# Interface replacements in a minibinder against an FeS cluster biogenesis domain

The target was an FeS cluster biogenesis domain-containing protein from the Parcubacteria group.

Target sequence: MTFFVADDAFDYIVEARNNAGKQHCDYMRVYIREDVKSCCGPAYGFEFAEYSEPQDYYLPFEKRGVGILRVLIDPKWKDILNNVEIVLVDMPMVPMGKGLKIKNPNVRSKCACGN

Starting binder sequence: SRRERAERLLREIGLDRGTESLSEQQLDAVISLLGPYIENTPANIAYFPAKDPGEQYVAFYAEVNLSPEERAERLAAQREWLREHGFPPVDDEQ

Structure prediction before any mutation:
């Protein structure tokens, strides 16, 4: 299973963890939000976590001088989250002016409730 | 309800027309953008639909102490983003 985090996106995530007071959470769980209907592909969710589950897929990321981030993925989401890429983008409408864009090559249908 | 809350927030910034057509994902985006500034609700993570299929935006929020000027500037940027992404549909010929 592969999962990509751009260098500047990594920095942003580590900063976000620190700003949330979650420095004790080594893990970031990436999942599909089941509480939101989406006709244009998956609705992704993110959660900082202290603990993993034994069955989780584990994807370590690290950057010297910045920190360590351990991505956890429930096996039931393996196929849909495989090859997902996270990049940093400018978002002037949010408090920090930046955010993440999640790109999923597994989703190709045009948005018109094509499912 | 989610719809009632989002519609109230949009009314606070003058985008209160055509809101009945908003999807659940769009209503969540409105609440995530405007709630922290108008209702003082905490928001740790905000999720926003993207134009391309399979893409999504995510912003991690922190508590910030904004001056009145900074707050107004942020709300103006949020209003512009909502209009650009069709939240709610633009029917402003006025």
């Amino acid at each position: 299973m592969t999962f990509f985090v751009a260098d500047d996106a990594f920095d942003y995530i580590v900063e976000a963890r620190n700003n949330a007071g979650k420095q004790h959470c080594d893990y970031m769980r990436v999942y599909i939000r089941e509480d939101v209907k989406s006709c244009c592909g998956p609705a992704y969710g993110f959660e900082f976590a202290e603990y993993s589950e034994p069955q989780d897929y584990y994807l370590p990321f690290e950057k010297r001088g910045v920190g360590i981030l351990r991505v956890l993925i429930d096996p039931k989401w393996k196929d849909i989250l495989n090859n997902v890429e996270i990049v940093l983008v400018d978002m002037p409408m949010v408090p920090m002016g930046k955010g993440l864009k999640i790109k999923n090559p597994n989703v190709r249908s045009k948005c018109a409730c094509g499912n | 309800s989610r719809r009632e809350r989002a519609e109230r927030l949009l009314r606070e910034i003058g985008l209160d027309r055509g809101t009945e057509s908003l999807s659940e994902q769009q209503l969540d985006a409105v609440i995530s953008l405007l709630g922290p500034y108008i209702e003082n609700t905490p928001a740790n993570i905000a999720y926003f639909p993207a134009k391309d299929p399979g893409e999504q935006y995510v912003a991690f929020y922190a508590e910030v102490n904004l001056s009145p000027e900074e707050r107004a500037e942020r709300l103006a940027a949020q209003r512009e983003w909502l209009r650009e992404h069709g939240f709610p549909p633009v029917d402003d010929e006025q």

All structures, contacts and outcomes described here were predicted by computation, and none was measured.

## The binder's second strand and nearby residues

Design 1 made the replacements A59D, F60S and R74K in the starting binder, which served as the first template. Binder A59 had rested on target V94, F60 on target Y12, A16, F48 and L100, and R74 on target P95. Predicted affinity fell sharply, and the template was kept. No reliable binding arrangement emerged. Removing an aromatic ring from a hydrophobic patch and putting a charge beside a valine were both plausible causes.

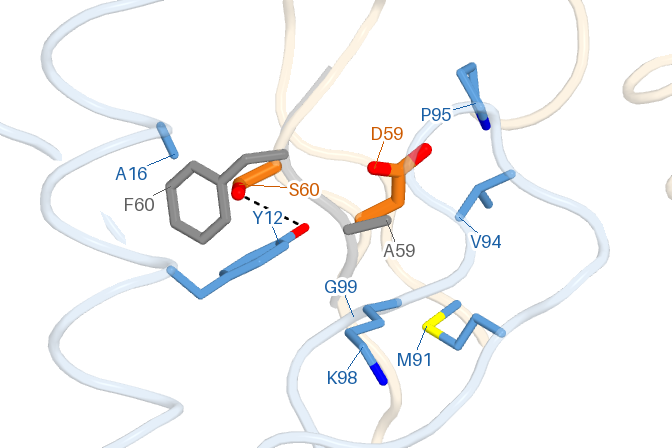
F60S and A59D, with old side chains in gray, new ones in orange, and target residues including Y12, A16 and V94 in blue. Here and below, any dashes link polar atoms that lie close in one sampled model; a bond that most other predictions lack is treated as absent in the text.

Design 2 combined Y57L and V58K in the second strand. Y57 had contacted target V89, M91 and K101, while V58 lay against target F46 and I102 and paired its backbone with target L100. The design ranked far lower and could not be placed on the target with confidence. Burying lysine among nonpolar side chains was probably costly, although loss of the tyrosine may also have mattered.

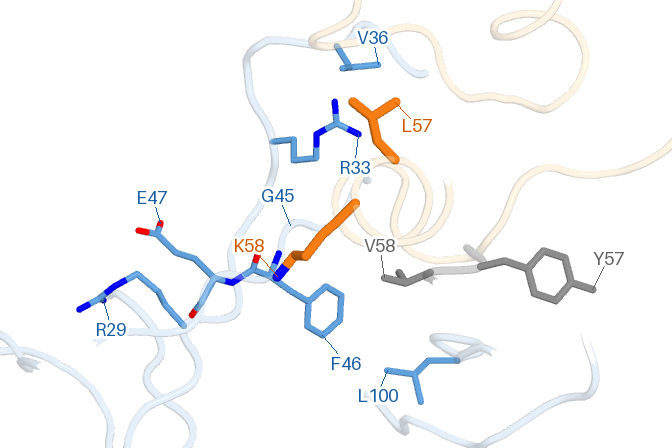
V58K and Y57L overlaid on the template's pose, with target residues including G45, F46 and L100.

Design 3 carried D28L, E55K and A59N. Binder D28 and E55 had formed salt bridges with target R33 and K101, respectively, and A59 had touched target V94. Predicted affinity was much lower. The pose was uncertain, but repulsion between the new lysine and target K101, or a polar amide against target V94, could have contributed.

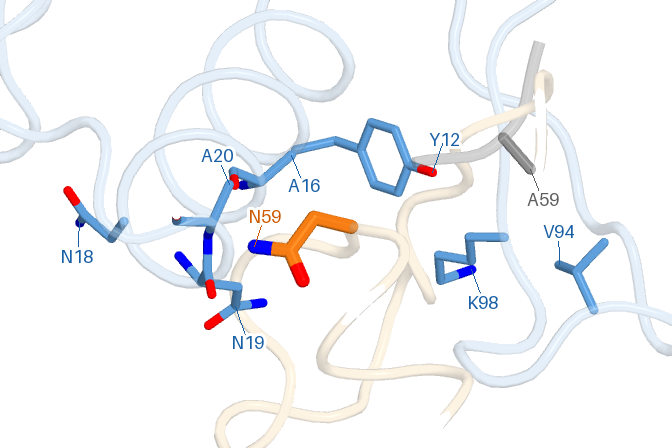
A59N overlaid on the template's pose, with target residues including V94 and K98.

Design 4 introduced Q56F and Y61W. Q56 had contacted target Y44 and hydrogen-bonded to its backbone, and Y61 had lain against target V94 and P95. Predicted affinity rose, and this design became the template. F56 preserved a backbone hydrogen bond with target I102 and packed against both that residue and Y44, while W61 rested on target P95. Added hydrophobic burial at position 56 was a likely reason, though neither replacement was tested alone.

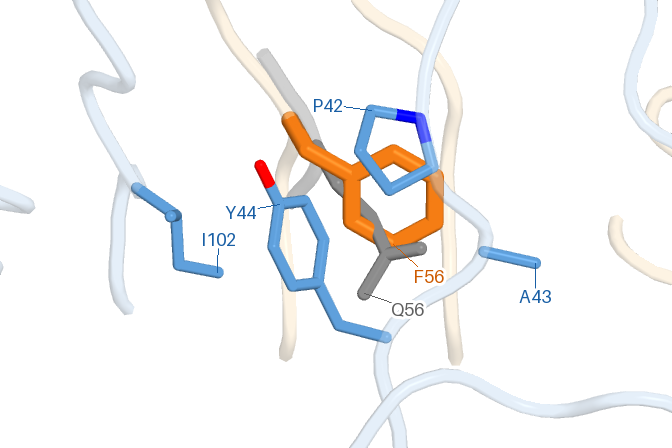
Q56F beside target P42, A43, Y44 and I102.

## The rim near target N19, V36 and M91

Design 5 paired F48I in the first strand with E63P in a loop. Neither binder residue had a persistent target contact in the template. The modelled interface improved, and both replacements were carried forward. I48 only grazed target M91, as P63 did target N19. Binder Y37 gained a hydrogen bond to the backbone of target M93, while contacts with target D35, K37 and P42 were lost. These shifts did not clearly explain the gain.

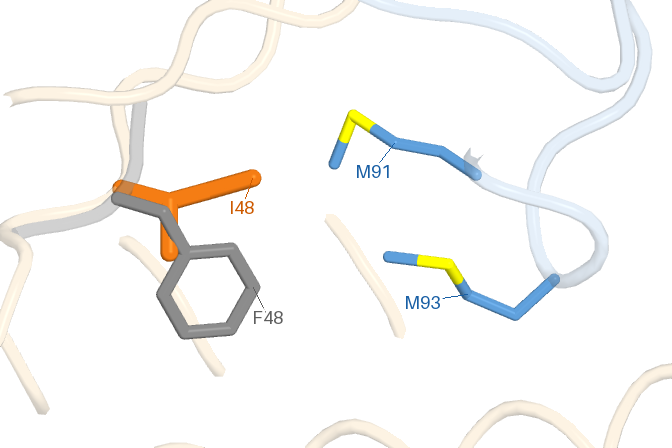
F48I near target M91 and M93.

Design 6 comprised Q25A, Q78A and F87Y. In the second helix, Q25 had touched target V36 and hydrogen-bonded to target S38. In the third, Q78 had contacted target M93 and bonded to its backbone, while the loop residue F87 had no lasting contact. The design ranked higher and became the template. A25 lay against target S38 and formed a backbone hydrogen bond with target K37, A78 still touched target M93, and Y87 remained unengaged. Smaller side chains may have let the helices settle more closely against the target.

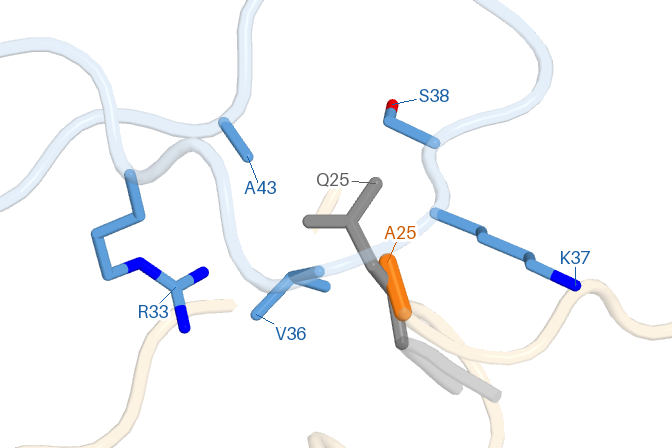
Q25A with target V36, K37 and S38 among the surrounding residues.

Design 7 introduced D28Y and A62L, where D28 had brushed target V36 and A62 had contacted target N19. Predicted affinity fell, so neither was retained. Y28 packed against target V36 and L62 stayed on target N19. The contacts gave no clear cause, although the larger side chains may have added more bulk than useful burial.

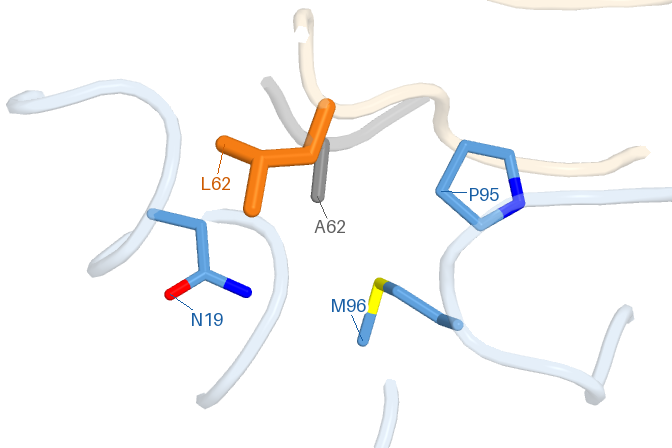
A62L near target N19, P95 and M96.

Design 8 placed threonines at two sites, D28T at the marginal contact with target V36 and V64T against target P95. Predicted affinity was essentially unchanged, and the template stood. T64 maintained the proline contact, consistent with its valine-like shape. T28 had no stable partner, and binder A25 lost its contacts with target K37 and S38 without evident net cost.

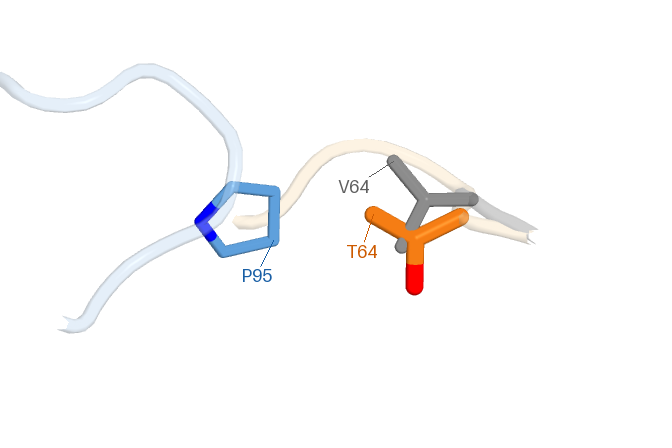
V64T beside target P95.

## The target's methionine loop and F46 patch

Design 9 combined I48L, W81F and Y87W. Binder I48 had grazed target M91, W81 had covered target M91 and M93, and Y87 had made no regular contact. The modelled interface deteriorated markedly. L48 now packed against target M91, F81 reached only target M93, and W87 found no partner. Altered packing around the methionines or within the binder may have been responsible.

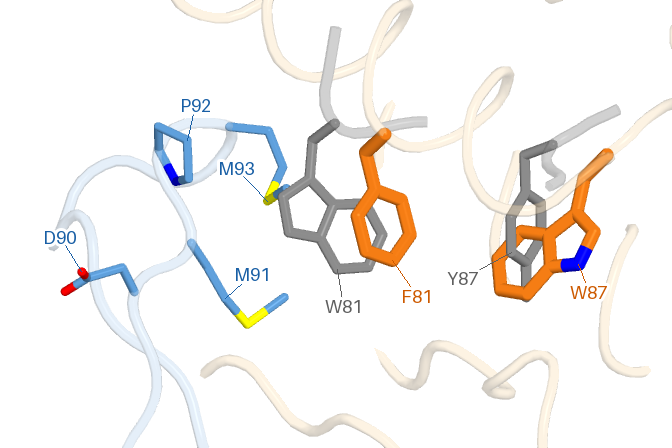
W81F and Y87W with target D90, M91, P92 and M93.

Design 10 repeated W81F, over the same two methionines, together with S21R at a loop position lacking a stable contact. It ranked about level with the template and was not adopted. Here F81 contacted both target M91 and M93, and R21 remained free. Phenylalanine therefore appeared sufficient at position 81, which pointed to I48L, Y87W or the combination as the problem in design 9.

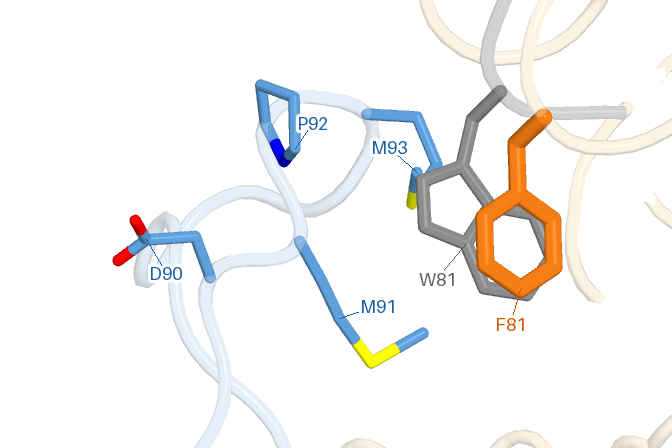
W81F beside the target segment from D90 to M93.

Design 11 carried D52H and V58F. D52 had lightly touched target S109, and V58 had fitted against target F46 and I102. Predicted affinity fell steeply. F58 kept those contacts and its backbone bond and added packing on target L100, while H52 skimmed target C40. The contacts alone did not explain the fall, but the ring may have been too large for a site that accommodated valine.

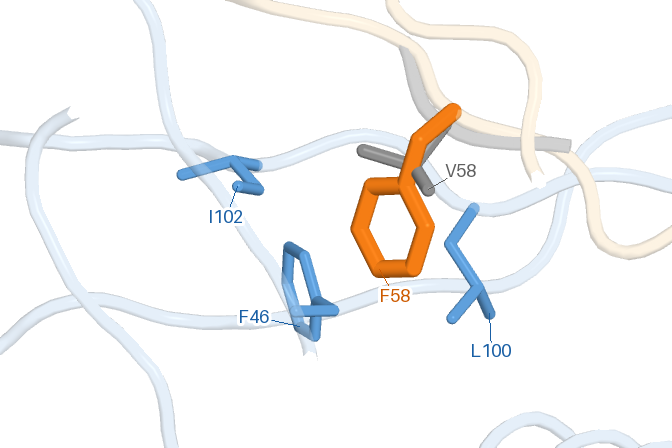
V58F among target F46, L100 and I102.

Design 12 brought together A43S, R74V and W81F. Binder A43 had no persistent target contact, R74 had lain against target M93, and W81 against target M91 and M93. Predicted affinity was higher, and all three entered the template. V74 and F81 kept the same partners, S43 stayed unengaged, and binder Y57 gained contact with target M91. Because the pair containing W81F in design 10 had been neutral, a compact nonpolar valine beside methionine was a plausible source of the gain, although A43S could not be excluded.

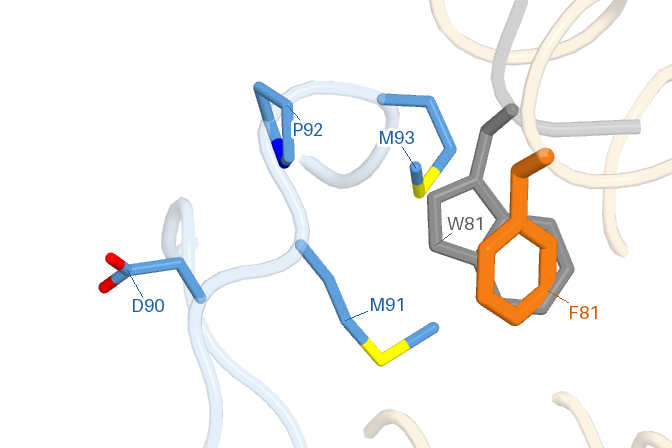
W81F with target M91 and M93 and their neighbours D90 and P92.

## The second helix and the strand's aromatic residues

Design 13 made the replacements L33Q, D52E and F60R. L33 had contacted target M93, D52 had brushed target S109, and F60 had sat against target Y12, A16, F46 and F48. The design ranked far below the template and yielded no dependable pose. As in design 1, a polar residue had replaced F60, suggesting that this patch needed a hydrophobic partner, though both designs included other changes.

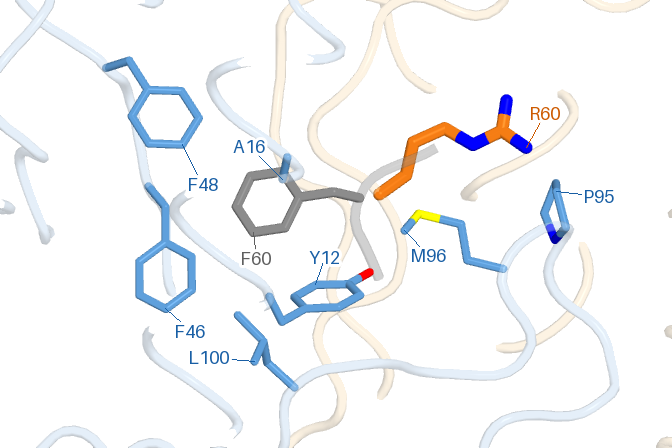
F60R with target residues including Y12, A16, F46 and F48.

Design 14 paired E24K with F56N. E24 had packed against target K37 and bonded to its backbone, and F56 had contacted target A43, Y44 and I102. Predicted affinity was far lower. N56 kept the backbone bond to target I102 but packed only against target Y44. K24 bonded instead to the backbone of target D35, and binder A25 lost its hold on target K37 and S38. Reduced burial and repulsion from target K37 were both reasonable explanations.

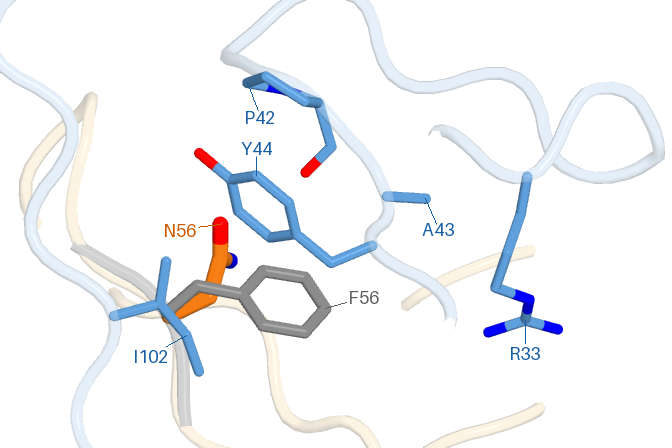
F56N with target residues including A43, Y44 and I102.

Design 15 combined E24D, at the contact with target K37, with L33K and A78Y, both at positions touching target M93. The modelled interface deteriorated severely, leaving the binder's placement unresolved. A charge and a bulky ring beside the same methionine may have disrupted its packing, and the effect of the shorter acid could not be separated.

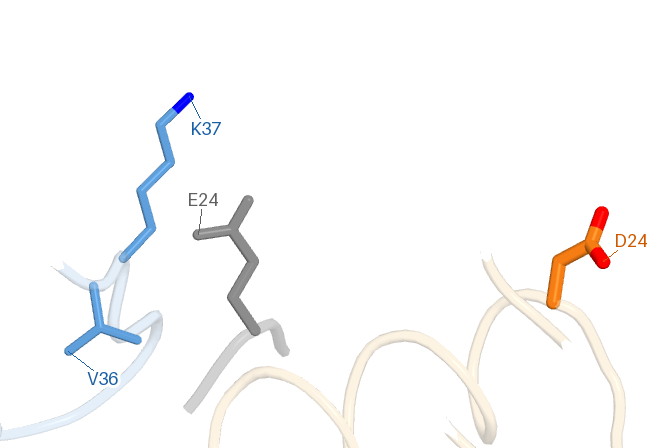
E24D overlaid on the template's pose beside target V36 and K37.

## Contacts around target R33 and K101

Design 16 introduced S21R and D28E. In this template, S21 had touched target G114 and D28 had only skimmed target V36. Predicted affinity stayed about the same, and the template was retained. R21 contacted target N115 and E28 formed a salt bridge with target R33, while binder E24 lost its hydrogen bond to target K37. The new bridge was perhaps too exposed to add much, or was offset by that loss.

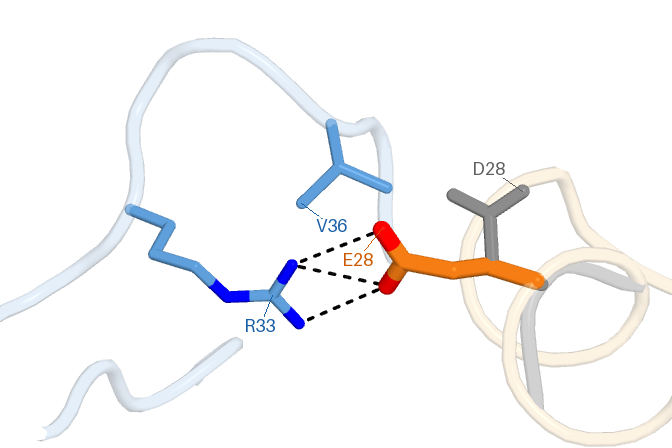
D28E near target R33 and V36.

Design 17 carried P53Y and E55L. P53 had rested on target C40 and S109, and E55 had formed a salt bridge with target K101. There was a large fall in predicted affinity, and no trustworthy pose was obtained. As in design 3, the acidic partner of target K101 was gone. That loss may have contributed, as may the exchange of a rigid loop proline for a large aromatic residue.

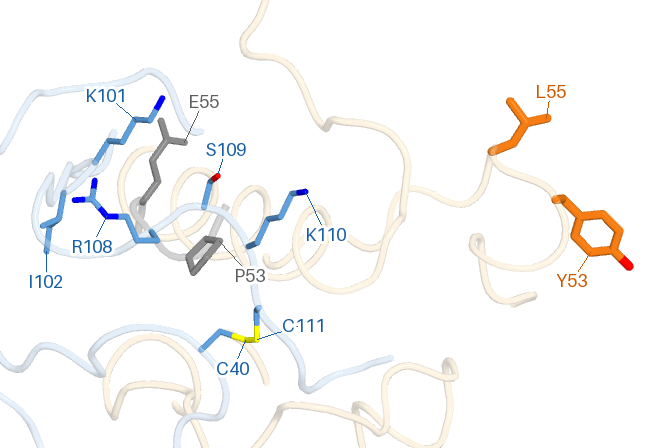
P53Y and E55L overlaid on the template's pose, with target residues including C40, K101 and S109.

Design 18 combined D52T and Y57T. D52 had made a glancing contact with target S109, while Y57 had spanned target V89, M91 and K101. The design ranked much lower and was set aside. Of those partners T57 reached only M91, and T52 just brushed target C40. Lost aromatic coverage was a likely cause. However, every design that altered D52 ranked far lower, so a role for that residue remained possible.

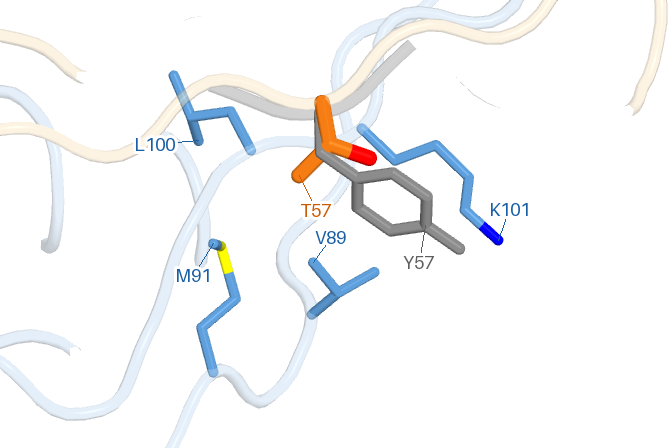
Y57T beside target V89, M91, L100 and K101.

## The interface as a whole

Design 12 was the best overall, with predicted affinity far higher than that of the starting binder and a confidently modelled interface. It carried Q25A, A43S, F48I, Q56F, Y61W, E63P, R74V, Q78A, W81F and F87Y.

Final binder sequence: SRRERAERLLREIGLDRGTESLSEAQLDAVISLLGPYIENTPSNIAYIPAKDPGEFYVAFWAPVNLSPEERAEVLAAAREFLREHGYPPVDDEQ

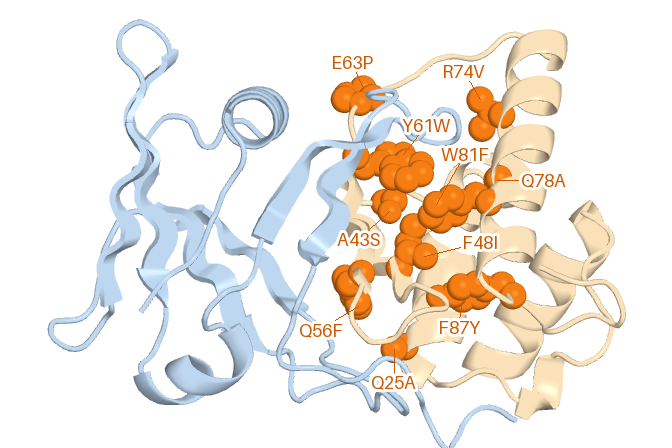
The final complex, with the target in pale blue, the binder in pale orange, and side chains that differ from the start as orange spheres.

The predictions favored a binder segment whose backbone paired with target N104, I102 and L100 through positions 54, 56 and 58. Along it, they favored an acid at 55 for target K101 and a compact hydrophobic residue at 58 for target F46 and I102. Aromatic rings were preferred at 56 against target Y44 and I102, at 57 across target V89, M91 and K101, and at 60 against target Y12, A16, F46 and F48. Around target M91 and M93, the preferred binder surface was nonpolar and closely fitted, built from L33, V74, A77, A78 and either phenylalanine or tryptophan at 81. Binder A59 and W61 extended this surface over target V94 and P95, while E24 and a small residue at 25 suited target K37 and S38.

The predictions disfavored designs with polar or charged replacements at binder positions 33 and 56 to 60, bulky rings at 58 or 78, or changes to D52, P53 or E55. Designs that added a salt bridge to target R33 gained no predicted affinity. Because replacements were always made in groups, these preferences for individual positions remained inferences.